Replacements in a nanobody designed against ribosomal protein uL23

The target was the bacterial large ribosomal subunit protein uL23.

Target sequence: MDLDQVIIKPVITEKSTLIRDKQNKYVFIVDKKADKISIYKAIKNMFNVSPLKINVINVGGKLKRVRYKYGFTSSFKKAVITLKKGDKIAIFEGV

Starting nanobody, numbered sequentially along the chain: DVQLQASGGGSVQAGGSLRLSCVASQNLSRNYLMGWYRQVPGSQRERVALIFRDSTLYAGSVEGRFTISRDNAKNSIYLQMNNLKPEDSAVYYCRAARRNSYWGQGTQVTVSS

The two are predicted to dock like this:
């Protein structure tokens, strides 16, 4: 997998901001086929930091009713990136 | 270092529209998060709209009214602001971030009732 295809977007919510501020953890949506090794390399290449820990969470699609129809939301993969004290990822600044 | 030049501010009446532009001094890769922030004197700078690759994020107060877009050929991002309200009055700053964070100097938007 090309490293440019691994990271899809940052997750910026009240909850993700709290764990960043308290625990130096950063949350991304990543490609469903990405593994921890490719995520590590992508973060290191993209942001010049070396993660201490990477947790991967697979989020399955959910059944929803939209305009009198049923359909599944998209499934996606979250990566929770733990950095050592002193490291940060600048794109999350400016809460 | 990356330099950003924001422009397109001005005075408009409520319900009006403006389009802000931000030009980067060099070609930025798709891996830069870019966006618009705004600040009213005495307050912290707040996030308005972000763009990262094919994904956008908007503040709730502007969703449906503002649209961020990116033109890689012109090294630029834009903020189309429709149905402007007096509470949208602020200095608007563009930002580009990857390993480092870079800010434009800002452009004033004033919306009169």
């Amino acid at each position: 997998m090309d490293l440019d295809q691994v990271i899809i977007k940052p997750v910026i919510t009240e909850k993700s901001t709290l764990i960043r501020d308290k625990q130096n953890k950063y949350v991304f949506i990543v490609d469903k086929k990405a593994d921890k090794i490719s995520i590590y390399k992508a973060i290191k290449n993209m942001f010049n930091v070396s993660p201490l820990k990477i947790n991967v969470i697979n989020v399955g699609g959910k059944l929803k009713r939209v305009r009198y129809k049923y359909g599944f939301t998209s499934s996606f993969k979250k990566a929770v990136i733990t950095l050592k004290k002193g490291d940060k990822i600048a794109i999350f600044e400016g809460v | 270092d990356v330099q950003l030049q924001a422009s397109g501010g001005g005075s408009v009446q409520a319900g009006g529209s403006l389009r802000l532009s931000c030009v980067a001094s060099q070609n930025l890769s798709r891996n830069y998060l870019m966006g618009w922030y705004r600040q009213v004197p005495g307050s912290q700078r707040e996030r308005v709209a972000l763009i990262f690759r094919d994904s956008t994020l908007y503040a709730g107060s502007v969703e449906g009214r503002f649209t961020i877009s990116r033109d890689n050929a012109k090294n630029s991002i834009y903020l189309q602001m429709n149905n402007l309200k007096p509470e949208d009055s602020a200095v608007y700053y563009c930002r580009a971030a990857r390993r480092n964070s870079y800010w434009g100097q800002g452009t004033q938007v004033t919306v009169s009732s």

All structures and effects on binding here are a model's predictions, plausible perhaps, but never measured.

Round 1 changed arginine 98 to leucine in the nanobody's CDR3, where the arginine hydrogen-bonded to the backbone of the target's Met46. Computed binding went up, and this became the working design. Leu98 packed against the target's Met46 and Phe47, a greasy patch that probably suits a compact hydrocarbon better than a long, charged side chain. The binder's Arg30 also gained a salt bridge to the target's Asp4.

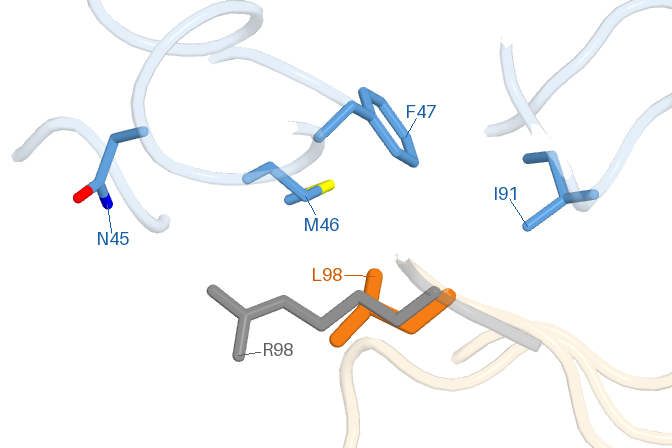
Arginine 98 to leucine near the target's Met46 and Phe47, with the old side chain gray, the new one orange and target residues blue. These views use one predicted model apiece and draw its polar contacts as dashes; a bond that most other predictions lack is treated as absent in the text.

Round 2 took phenylalanine 52 to isoleucine in CDR2. The ring had lain against the target's strand residues Ile8, Lys9 and Pro10. Predicted affinity decreased sharply, and the replacement was dropped. The model could no longer place the nanobody with confidence, perhaps because a smaller, branched side chain cannot cover that stretch as a flat ring does.

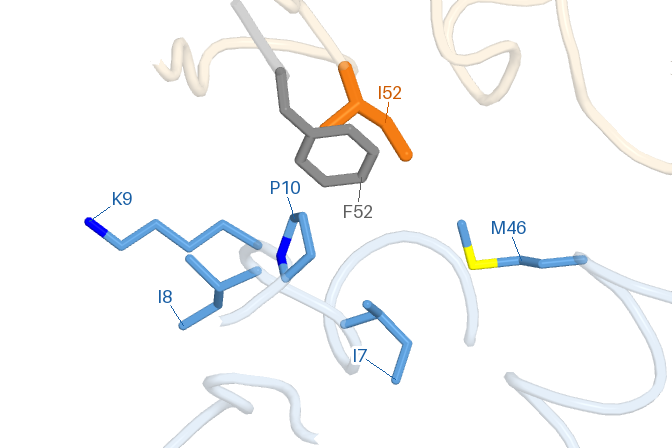
Phenylalanine 52 to isoleucine beside the target's Ile8, Lys9 and Pro10.

In round 3 the replacement was arginine 95 to histidine, at a CDR3 position that hydrogen-bonded to the backbone of the target's Ala90, Ile91 and Glu93. It was predicted to be harmless but no improvement, so Arg95 stayed. His95 made no lasting contact, while the binder's framework Tyr37 settled against the target's Gly94. Those hydrogen bonds apparently mattered less than their appearance suggested.

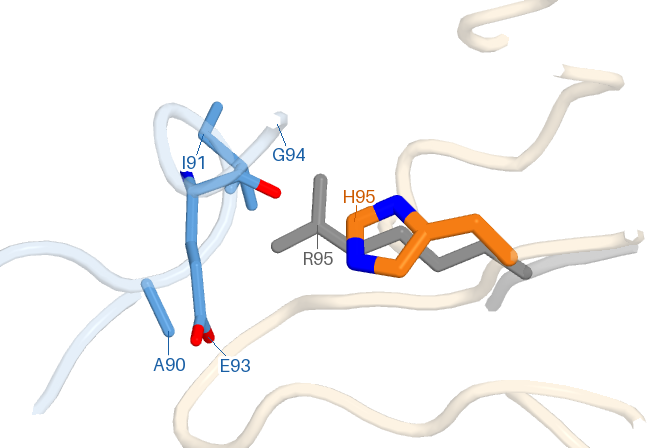
Arginine 95 to histidine near the target's Ala90, Ile91 and Glu93.

Round 4 combined arginine 53 to serine with leucine 57 to phenylalanine, both in CDR2. Arg53 had formed a salt bridge with the target's Asp4 and hydrogen bonds to the backbone of Asp4 and Ile7, whereas Leu57 only grazed the target's Ile12. The pair badly underperformed in silico and was discarded. No reliable binding mode emerged. Serine lacks arginine's charge and reach, making it the likelier culprit, but the two effects could not be separated.

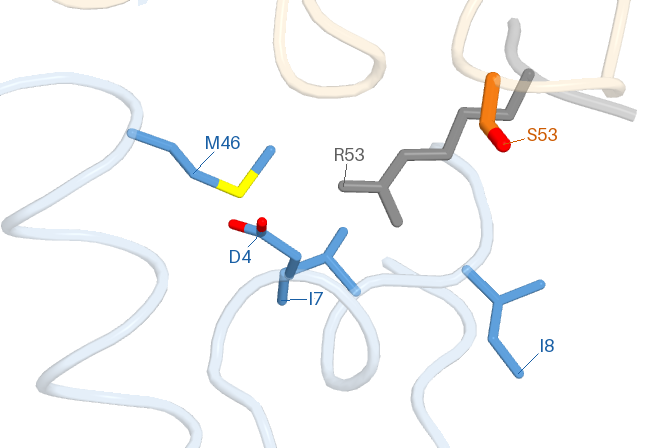
Arginine 53 to serine near the target's Asp4 and Ile7.

Round 5 changed leucine 57 to tyrosine, again at the edge of the target's Ile12. This was expected to help, and Tyr57 joined the working design. It too only brushed Ile12, although the binder's framework Arg47 gained a hydrogen bond to the backbone of the target's Phe92. The tyrosine's own contacts did not explain the gain.

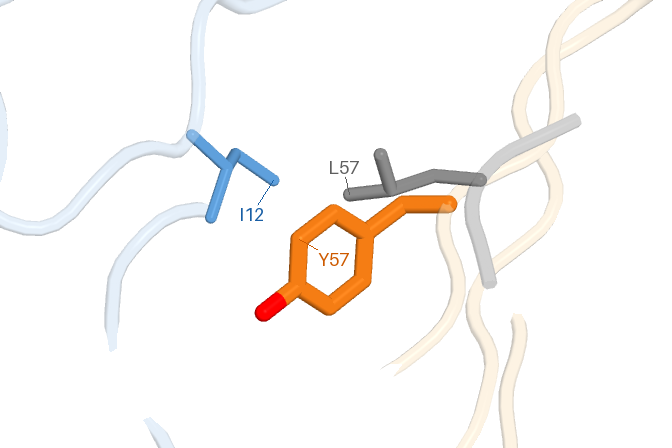
Leucine 57 to tyrosine beside the target's Ile12.

Round 6 paired arginine 53 to leucine with leucine 98 to isoleucine. The arginine had engaged the target's Asp4 and Ile7, and Leu98 had rested on the target's Phe47. Computed binding went down steeply, and neither was kept. With the complex too uncertain to interpret, the cause could have been the lost polar contacts, the altered shape at 98, or both.

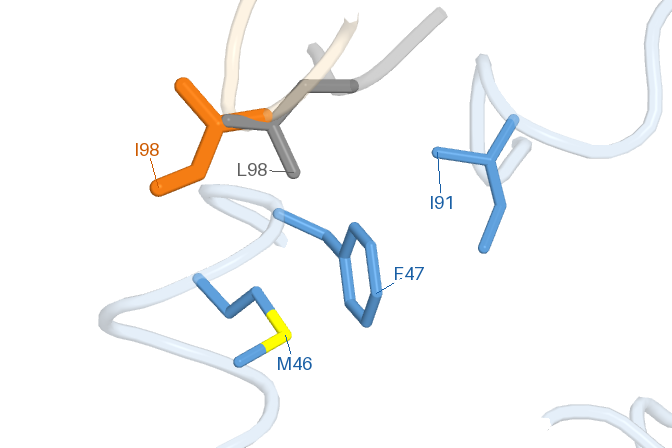
Leucine 98 to isoleucine near the target's Met46, Phe47 and Ile91.

Round 7 tried phenylalanine 52 to methionine, over the target's Ile8, Lys9 and Pro10. The replacement was predicted to be very harmful, and Phe52 remained. The model found no convincing placement. Methionine is hydrophobic and fairly large, so the site probably needs a ring's rigid, flat face as well.

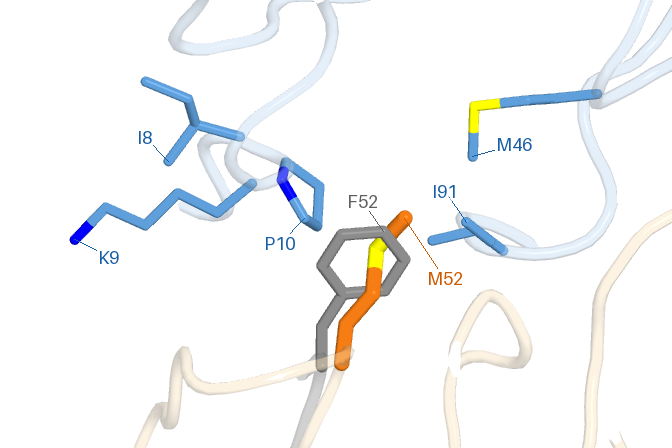
Methionine in place of phenylalanine 52, beside the target's Ile8, Lys9 and Pro10.

Round 8 made two replacements, asparagine 31 to aspartate in CDR1 and phenylalanine 52 to leucine. Asn31 had hydrogen-bonded to the target's Asp4 and touched Met46, while Phe52 covered the target's Ile8 to Pro10. Predicted affinity decreased greatly, and both were set aside. The binding mode was again uncertain. Losing the ring may have sufficed, though an aspartate could also repel the target's Asp4.

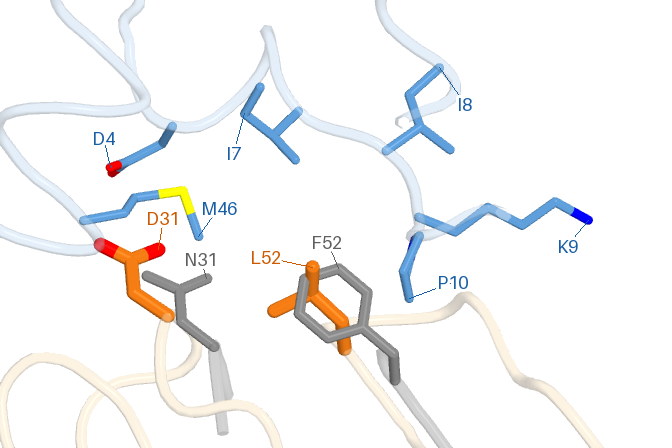
Asparagine 31 to aspartate and phenylalanine 52 to leucine, with the target's Asp4, Ile8, Lys9, Pro10 and Met46.

Round 9 changed leucine 33 to phenylalanine in CDR1, where the leucine packed against the target's helical Ile91. The variant underperformed in silico and was not retained. Phe33 reached the target's Pro10, Phe47 and Phe92 as well as Ile91, but the binder's Arg99 lost its hydrogen bond to the backbone of the target's Met46. The larger ring may have crowded the site despite touching more of it.

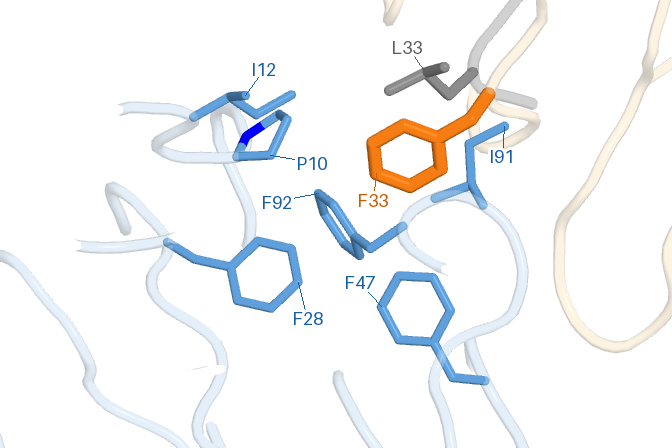
Leucine 33 to phenylalanine among the target's Pro10, Phe47, Ile91 and Phe92.

Round 10 took arginine 99 to methionine in CDR3. The arginine had hydrogen-bonded to the backbone of the target's Asn45 and Met46 and lain against Phe47 and Asn48. This was expected to hurt, so the working design stood. Met99 kept the packing without the hydrogen bonds, and may have been too flexible to offer a snug fit in exchange.

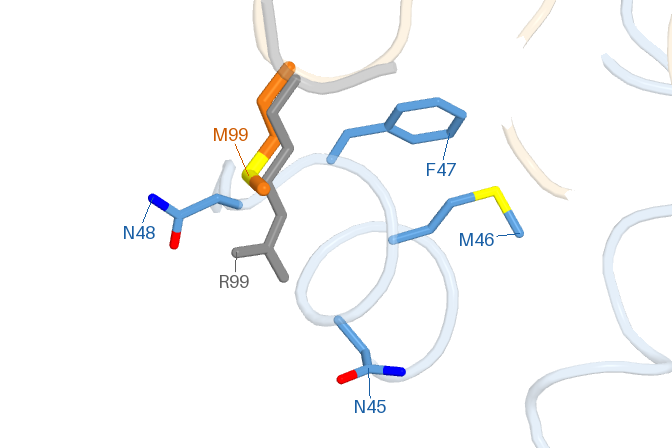
Arginine 99 to methionine beside the target's Asn45, Met46, Phe47 and Asn48.

Round 11 combined phenylalanine 52 to valine with leucine 98 to glutamine, altering the contacts with the target's Ile8 to Pro10 and with its Phe47, respectively. Computed binding went far down, and the pair was abandoned. No trustworthy complex was produced. Valine removed the ring and glutamine put a polar group at a greasy patch, and either could have been responsible.

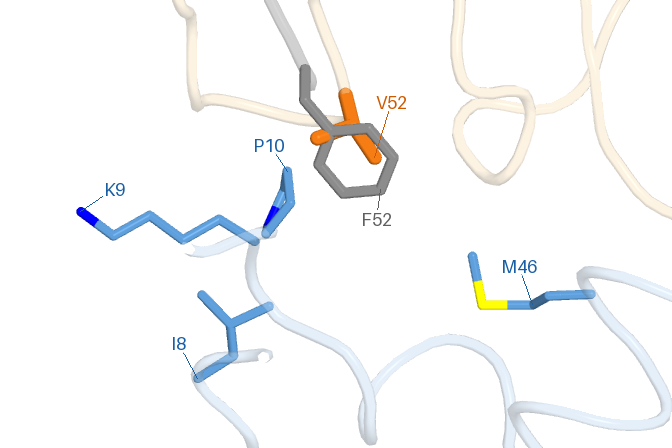
Phenylalanine 52 to valine near the target's Ile8, Lys9 and Pro10.

Round 12 brought arginine 99 to leucine and serine 101 to arginine, both in CDR3. Arg99 had spanned the target's Asn45 to Asn48, while Ser101 had no stable contact. Together they outperformed the working design in silico and were carried forward. Leu99 packed on the target's Phe47, and Arg101 lay against the target's Glu93 and hydrogen-bonded to the backbone of Gly94. The binder's Tyr57 also gained a hydrogen bond to the backbone of the target's Pro10. Extending the interface toward the target's tail may have helped, but neither replacement could be credited alone.

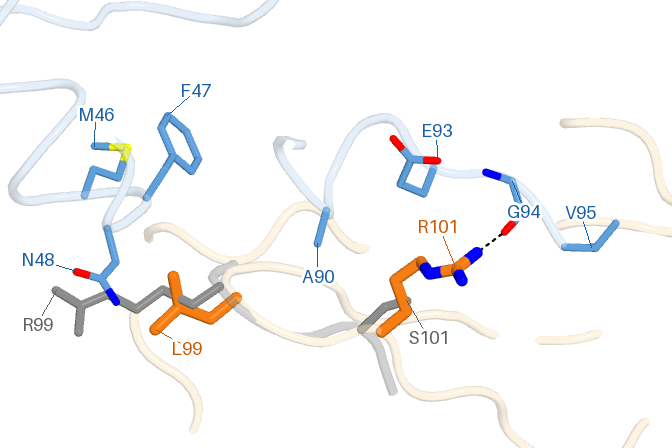
Arginine 99 to leucine and serine 101 to arginine, with the target's Phe47, Glu93 and Gly94.

Round 13 changed leucine 33 to alanine, opposite the leucine's partner, the target's Ile91. Predicted affinity decreased, and Leu33 was kept. Ala33 still touched Ile91, but the binder's Tyr57 and Arg95 lost hydrogen bonds to the backbone of the target's Pro10 and Ile91, respectively. Since phenylalanine had also fared worse, the space seemed to suit a medium-sized side chain.

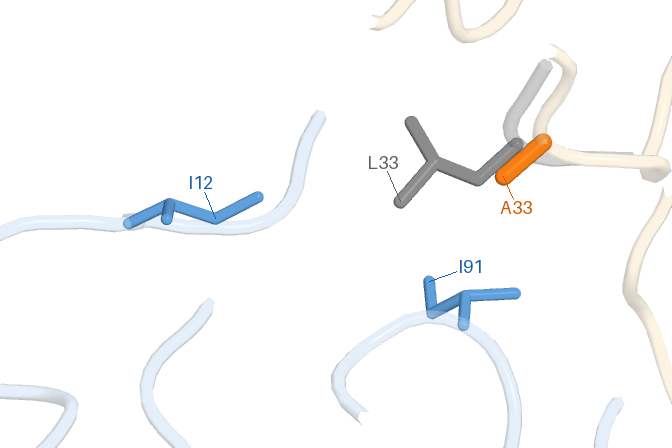
Leucine 33 to alanine near the target's Ile12 and Ile91.

In round 14 the replacement was leucine 98 to methionine, at the contact with the target's Phe47. It was predicted to be harmful and went no further. Met98 only skimmed the target's Met46, Phe47, Ala90 and Ile91. Several loose contacts were probably a poor trade for leucine's close fit against one ring.

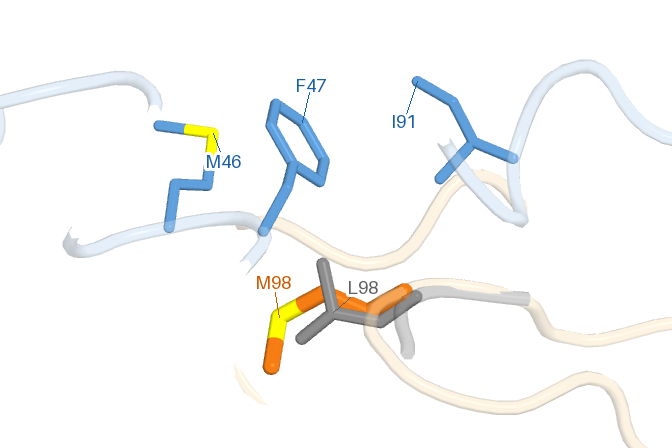
Leucine 98 to methionine near the target's Met46, Phe47 and Ile91.

Round 15 combined aspartate 54 to serine in CDR2 with arginine 101 to tyrosine. Asp54 had no consistent contact, and Arg101 had engaged the target's Glu93 and Gly94. Computed binding went up, and both entered the working design. Ser54 likewise made no firm contact, while Tyr101 packed on Glu93 and Gly94, and the binder's Arg95 reached the target's Val95. A flat ring can lie well against glycine's exposed backbone, although removing the charge at 54 may also have contributed.

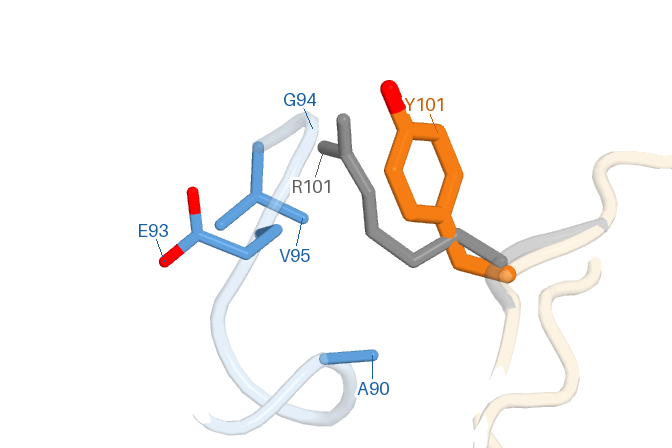
Arginine 101 to tyrosine beside the target's Glu93, Gly94 and Val95.

Round 16 changed leucine 99 to arginine, restoring the original residue where the leucine touched the target's Phe47. Predicted affinity was essentially unchanged, and Leu99 stayed. Arg99 recovered its hydrogen bonds to the backbone of the target's Asn45 and Met46 and packed on Phe47 and Asn48. The two residues seemed to be comparable solutions, which suggested that round 12 owed more to position 101.

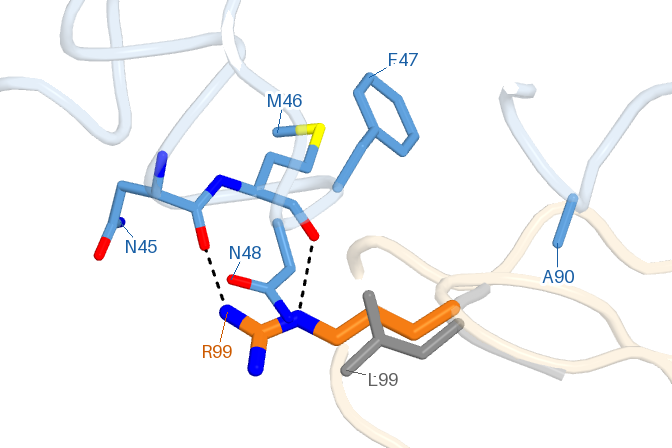
Leucine 99 to arginine beside the target's Asn45, Met46, Phe47 and Asn48.

Round 17 tried leucine 98 to isoleucine by itself, against the target's Phe47. This was expected to hurt considerably and was rejected. Ile98 still packed on Phe47, and the contacts changed too little to explain so large a drop. Branching next to the backbone may have distorted the loop or its fit. This replacement could therefore have accounted for round 6 without any effect from position 53.

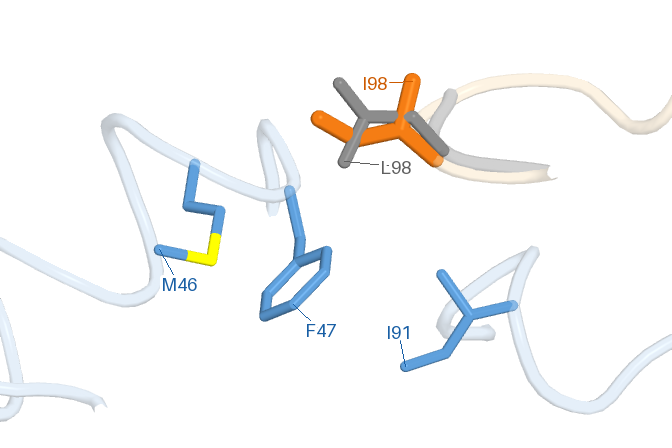
Isoleucine in place of leucine 98, near the target's Met46, Phe47 and Ile91.

Round 18 paired leucine 99 to valine with tyrosine 101 to phenylalanine. Leu99 had touched the target's Phe47, and Tyr101 the target's Glu93 and Gly94. The variant underperformed in silico and was dropped. Both new residues kept the same partners, so the contacts gave no explanation. Valine's shorter reach or the missing hydroxyl might have been at fault.

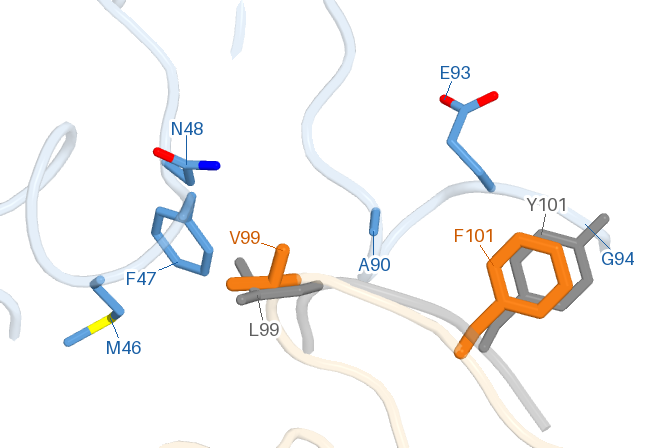
Leucine 99 to valine and tyrosine 101 to phenylalanine, with the target's Phe47, Glu93 and Gly94.

The best design overall was the one from round 15, carrying the new residues Ser54, Tyr57, Leu98, Leu99 and Tyr101. Its computed binding was far above that of the starting nanobody, and its interface was modelled with confidence.

Final sequence: DVQLQASGGGSVQAGGSLRLSCVASQNLSRNYLMGWYRQVPGSQRERVALIFRSSTYYAGSVEGRFTISRDNAKNSIYLQMNNLKPEDSAVYYCRAALLNYYWGQGTQVTVSS

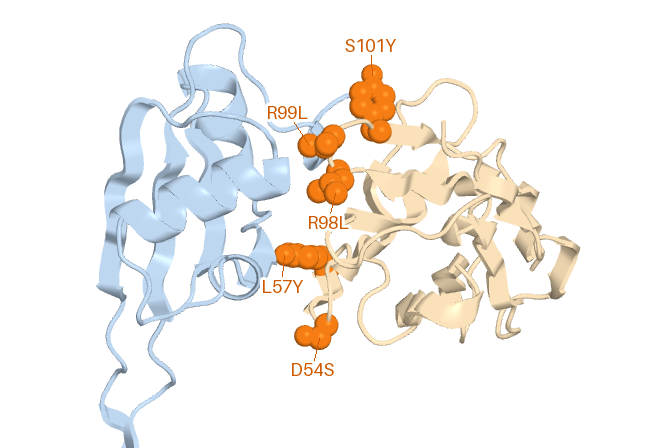
The whole final complex, with the target pale blue, the binder pale orange and side chains that differ from the start as orange spheres.

Against this target, the predictions favor closely fitted hydrophobic side chains at three binder positions. Position 52 preferred phenylalanine over the target's Ile8 to Pro10, and every variant lacking that ring fared far worse. Position 98 preferred leucine on the target's Phe47 to arginine, methionine and especially isoleucine. Position 33 preferred leucine on the target's Ile91 to both a larger and a smaller residue.

Around these, the predictions favor the binder's Tyr57 near the target's Pro10 and Ile12, and a large residue at 101 against the target's Glu93 and Gly94, with tyrosine best when accompanied by Ser54. Position 99 accepted leucine or arginine but did less well with methionine, and position 95 tolerated histidine. It seems prudent to keep the binder's Arg53 and avoid negative charge near the target's Asp4, although neither point was tested in isolation. Above all, avoid removing the ring at 52 or treating hydrophobic residues as interchangeable, since shape appeared to matter more than how many target residues a side chain touched.